Designing a nanobody against a bacterial peptidase M24 domain-containing protein

The target is a bacterial peptidase M24 domain-containing protein, with this sequence: MVDSRTQEIWNAVRDARDAAVTFLREQFELGGEVRGYEVDQVARALIVDRGYGEYFVHRTGHSMDIDLHGSGPNLDNLETRDDRLLVPGIGFSVEPGIYIPDEIGVRSEINVYWGPDGPEVSPRDIQQEIFLLMDV

The starting nanobody, numbered sequentially along its chain, is: DVQLVESGGGLVQPGGSLRLSCAASGDGISIFPMGWYRQAPGKQRELVATIMYDGDTNYADSVKGRFTISRDNAKNTVYLQMNSLRPEDTAVYYCNAFMSVGYGPARLYWGQGTLVTVSS

Every structure and outcome here is a computational prediction, and none comes from an assay.

We begin with L108I in the nanobody's CDR3, which ranks worse than the starting design. Leucine rests against target E26, whereas the isoleucine variant cannot be placed reliably. Branching nearer the backbone may fit poorly in this setting. The starting design remains the incumbent, our best so far.

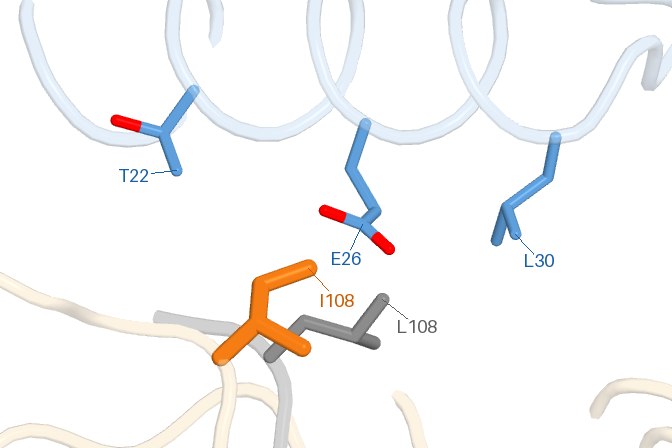
L108I is shown near target T22, E26 and L30, with the old side chain gray, the new one orange and target residues blue. Each close-up shows one of several predicted models, with close polar atoms joined by dashes; some don't hold up in repeat predictions, and the text doesn't count them.

The second trial, T50A/M52R/D54S/Y103I, is also disfavored by the calculation. In the incumbent's CDR2, M52 lies against target E38 and Q41, while T50 and D54 only graze the surface. Y103, in CDR3, leans on target R50. The variant has no dependable binding mode, so we cannot tell which change matters.

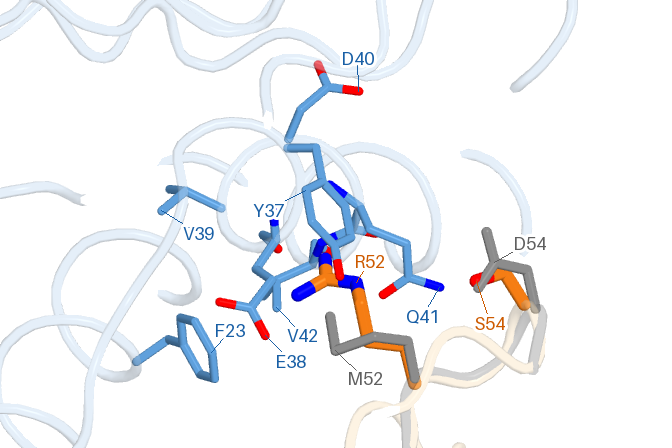
M52R and D54S are overlaid on the incumbent's pose, near target Y37, E38 and Q41.

Next come three CDR3 substitutions, S100F/Y103R/L108F, and the modelled interface improves. Serine 100 had no stable partner, but phenylalanine reaches target D49. F108 spreads across target F23, E26 and Q27, and adds a backbone hydrogen bond to E26. The nanobody shifts, and its S30 loses a hydrogen bond to target D49, P33 leaves target V42, and position 103 leaves target R50. The extra surface buried by the new rings may outweigh these losses, though no substitution is isolated. This becomes the incumbent.

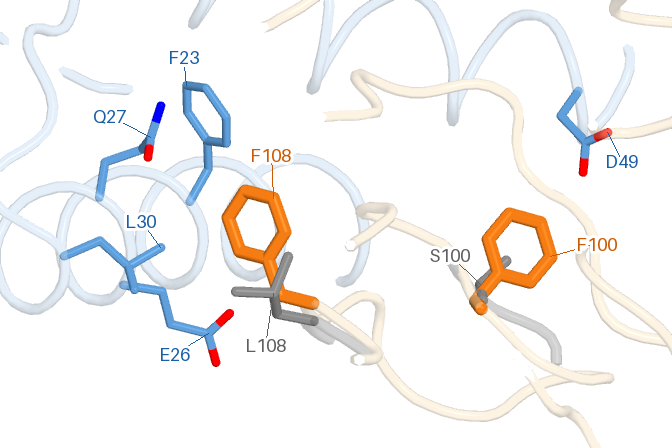
L108F and S100F are shown with target F23, E26, Q27, L30 and D49.

P33K, in CDR1, is predicted to improve binding. Proline touched target F23. Lysine keeps that contact and adds a salt bridge to target E38. It seems well suited to a spot where an aromatic ring neighbors an acid, since it offers a hydrocarbon stem and a positive tip. We carry K33 forward.

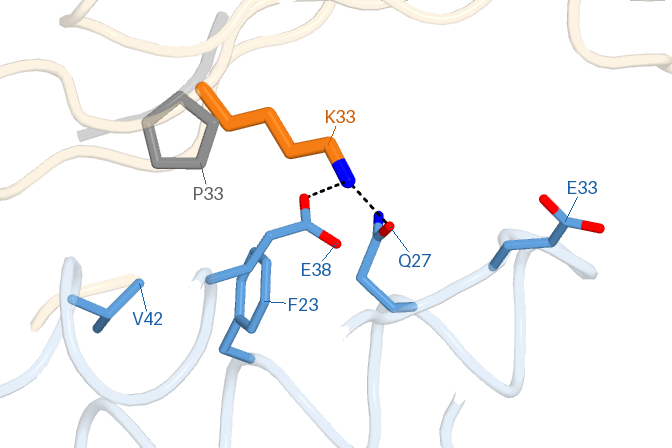
P33K is shown among target F23, Q27, E33, E38 and V42.

With F32L/F108I we get a better predicted binder, and a new incumbent. In CDR1, L32 keeps the contact with target V42 but gives up A45. I108 retains the backbone hydrogen bond and the packing at target E26 and L30, while releasing F23 and Q27. Lost contacts do not explain a gain, although smaller side chains might seat more easily. Notice that isoleucine 108 was disfavored in the first trial, so its value apparently depends on the surrounding design.

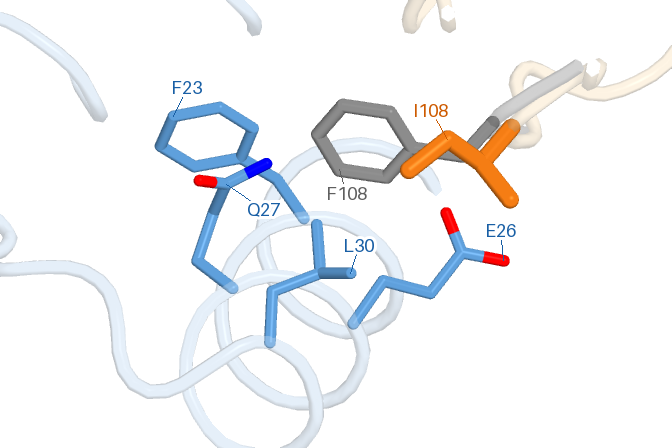
F108I is shown beside target F23, E26, Q27 and L30.

The combination M52W/F100R/G102K/I108N ranks far worse, and no credible complex emerges. It enlarges M52 beside target E38 and Q41, and puts a charge on G102, near target D49. It also replaces F100, now against target L46 and D49, and I108, against target L30, with charged or polar residues. Losing that hydrophobic packing is a plausible cause, and we keep none of these changes.

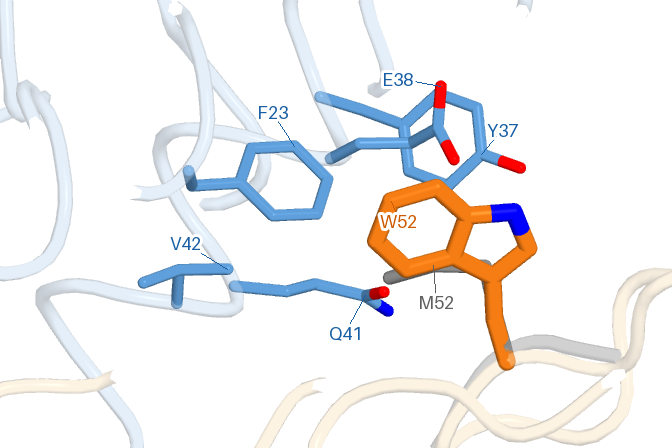
M52W is overlaid on the incumbent's pose, near target Y37, E38, Q41 and V42.

Now take F100T alone, with which the modelled interface deteriorates. Threonine only skims target L46 and D49, where the ring had packed. CDR1 also rearranges. Its S30 regains target D49, L32 moves from target V42 to A45 and L46, and K33 loses both its salt bridge to target E38 and a hydrogen bond to target Q27. So F100, which we retain, may help position the neighboring loop too.

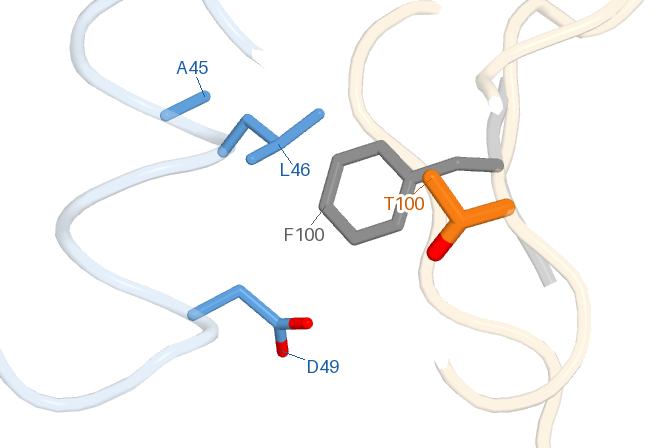
F100T is shown opposite target A45, L46 and D49.

G102N, in CDR3, is predicted to impair binding. Glycine brushes target D49, and asparagine finds no lasting partner. The contacts explain little here; perhaps the loop benefits from glycine's flexibility. G102 stays.

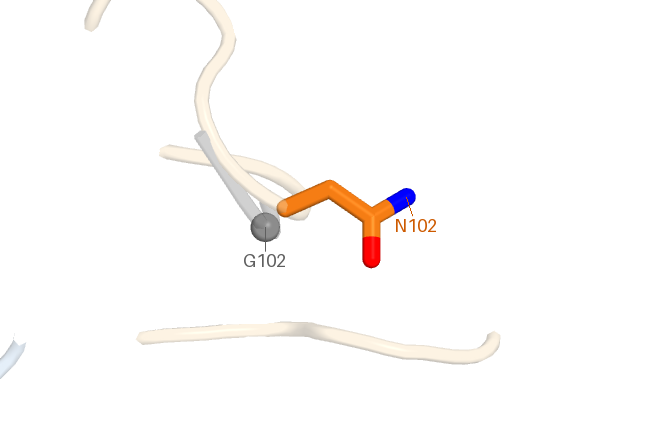
G102N is shown with no target residue close enough to be drawn.

D56M/F98M gives a poorer predicted binder. In CDR2, D56 makes a hydrogen bond to target Y37 and a salt bridge to target R81. Methionine trades these for packing on both residues and on Q41. In CDR3, M98 keeps phenylalanine's contacts with target T22, F23 and V42, and adds A19. But the pose shifts, and CDR1 rearranges as it did with F100T, again breaking the bridge from K33 to target E38. The added packing apparently fails to repay the lost polar bonds, and the incumbent stands.

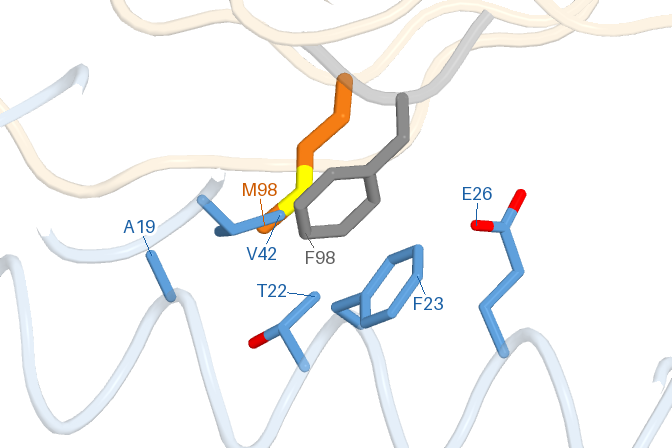
F98M is shown among target A19, T22, F23, E26 and V42.

For F100P/R103W/R107N, all in CDR3, the modelled interface deteriorates sharply, leaving no trustworthy pose. Proline removes the ring from target L46 and constrains the backbone. Tryptophan removes a salt bridge that R103 makes in this incumbent with target E8, though also its closeness to the like-charged target R50. R107 only grazes target T22 and E26. Given the threonine result, losing F100 probably contributes.

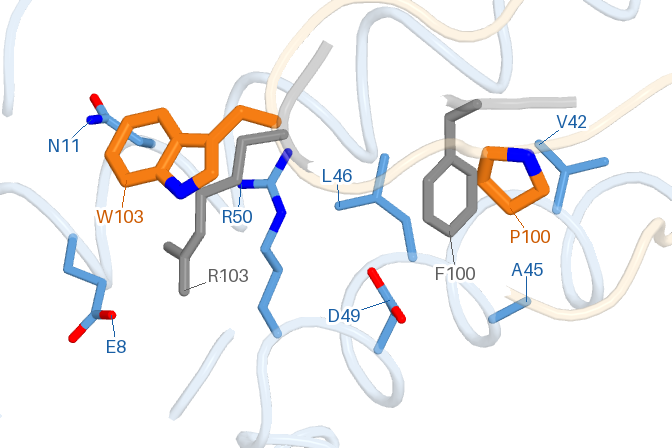
R103W and F100P are shown with target E8, A45, L46, D49 and R50.

L32W/I108K is strongly disfavored by the calculation, and the nanobody's position becomes uncertain. Tryptophan may crowd target V42, where leucine fitted. Lysine could in principle pair with target E26, but it replaces a hydrophobic partner for target L30. Either change could be responsible, and both are dropped.

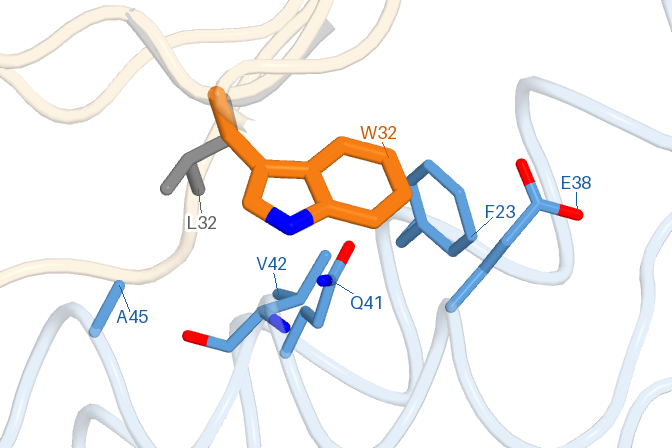
L32W is overlaid on the incumbent's pose, near target F23, Q41, V42 and A45.

We turn to L32I/F98S/R103E, a much poorer predicted binder with no reliable placement. The change beside target V42, at position 32, is conservative. Serine 98, however, strips the ring from target T22, F23 and V42, and glutamate 103 puts an acid where arginine paired with target E8. Those two look the likelier causes, and the incumbent is unchanged.

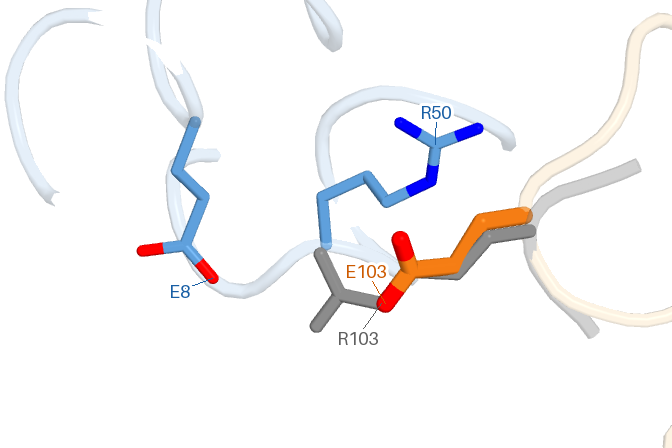
R103E is overlaid on the incumbent's pose, beside target E8 and R50.

L32I/Y53V/V101T/G104M ranks better and becomes the incumbent. I32 touches target V42 just as leucine did, so it is tolerable in this company. V53, in CDR2, only brushes target Q41, and positions 101 and 104 in CDR3 have no consistent contact before or after. The gains lie elsewhere, as M52 reaches target Y37, F100 reaches target A45, and R107 forms a salt bridge with target E26. Meanwhile K33 releases target Q27, and R103 loses its bridge to target E8 and its proximity to R50. The effect looks indirect, perhaps through loop shape, and no single substitution can take the credit.

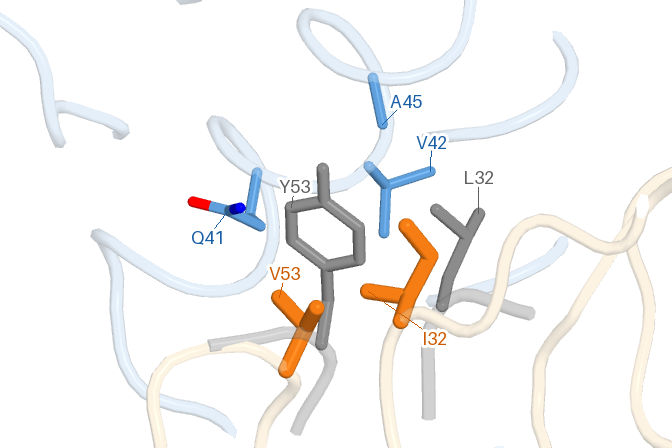
L32I and Y53V are shown near target Q41, V42 and A45.

D54S/N58S, in CDR2, leaves predicted binding about the same. D54 has by now formed a salt bridge with target R81, whereas serine merely skims target Y37. Either residue at 58 only grazes target E33. That bridge seems dispensable, possibly because D56 also pairs with target R81. We keep the incumbent.

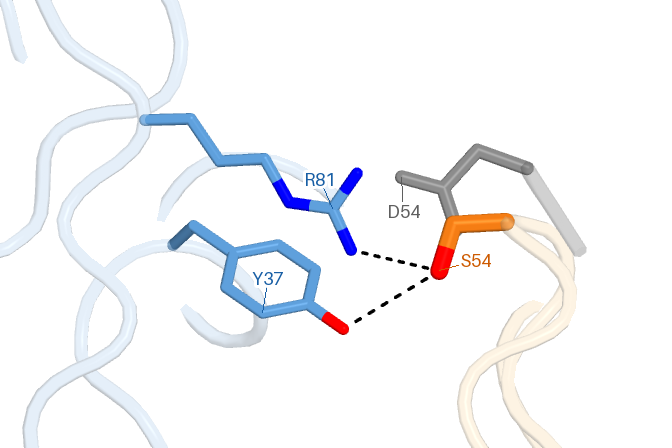
D54S is shown beside target Y37 and R81.

The single substitution R107Y is disfavored by the calculation. Tyrosine packs against target E26 but cannot replace arginine's salt bridge. Although K33 regains target Q27 and the nanobody's A106 meets target A19, charge pairing appears to be worth more here. R107 stays.

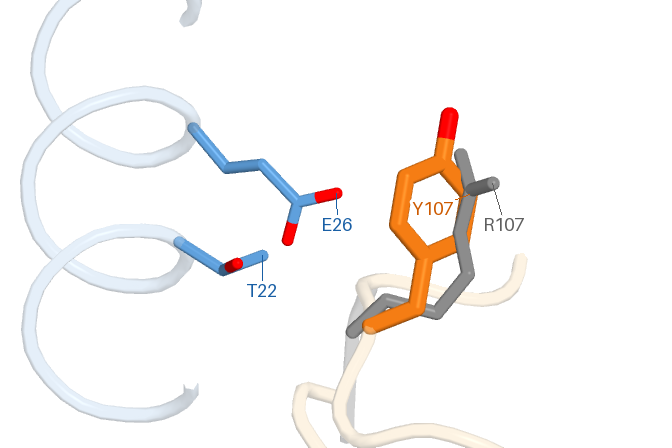
R107Y is shown next to target T22 and E26.

I32F/M52I/F100W/I108R is predicted to impair binding severely, and yields no convincing complex. It enlarges the side chains facing target V42 and L46, shortens the one lying along target Y37, E38 and Q41, and brings a charge up to target L30. We cannot separate these effects, but every variant with a polar or charged residue at 108 has ranked far worse.

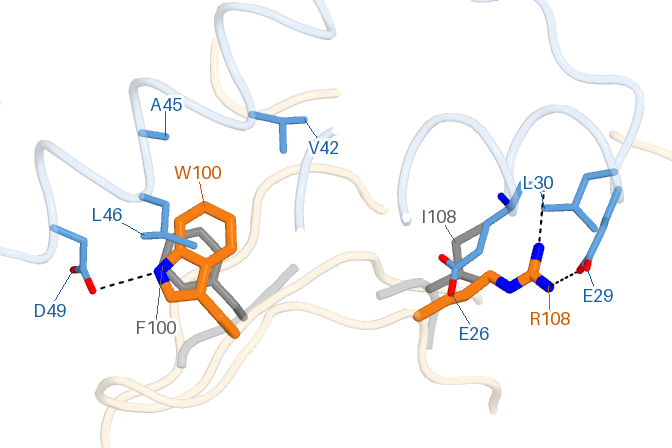
I108R and F100W are shown with target E26, L30, V42, A45, L46 and D49.

The best design overall is the one from the thirteenth trial, carrying F32I/P33K/Y53V/S100F/V101T/Y103R/G104M/L108I. It ranks far better than the start, and its interface is predicted with confidence.

Its sequence is: DVQLVESGGGLVQPGGSLRLSCAASGDGISIIKMGWYRQAPGKQRELVATIMVDGDTNYADSVKGRFTISRDNAKNTVYLQMNSLRPEDTAVYYCNAFMFTGRMPARIYWGQGTLVTVSS

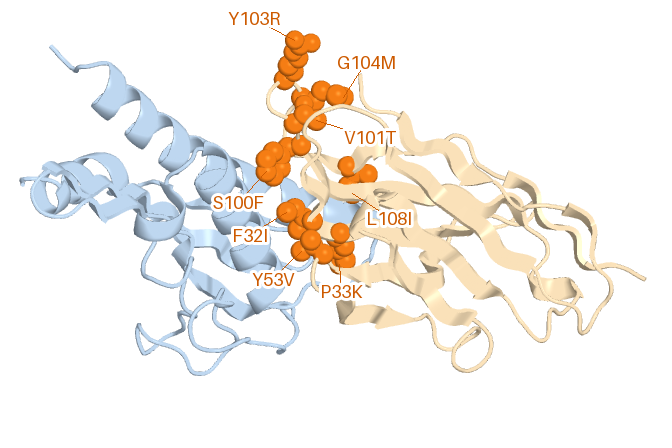
The final complex is shown with the target pale blue, the nanobody pale orange and the side chains that differ from the start as orange spheres.

So what does this target want? The predictions favor hydrophobic cover on its helices. Nanobody F98 sits on target T22, F23 and V42, and F100 on target A45, L46 and D49. A medium aliphatic residue at 32 meets target V42, and M52 lies along target Y37, E38 and Q41. Nanobody I108 and the framework residues Y37 and W110 cover target L30, while the backbone at 108 hydrogen bonds to target E26.

Around that packing, the predictions favor complementary charges, with lysine 33 for target E38, arginine 107 for target E26, and aspartate 56 for target R81, where D54 appears optional. The case is clearest for K33 and R107, each tested alone. The predictions argue against threonine at 100, asparagine in place of G102, and tyrosine at 107. With less certainty, because the changes came in groups, they also advise against polar or charged residues at 108, tryptophan at 32, and replacing M52, D56 or F98.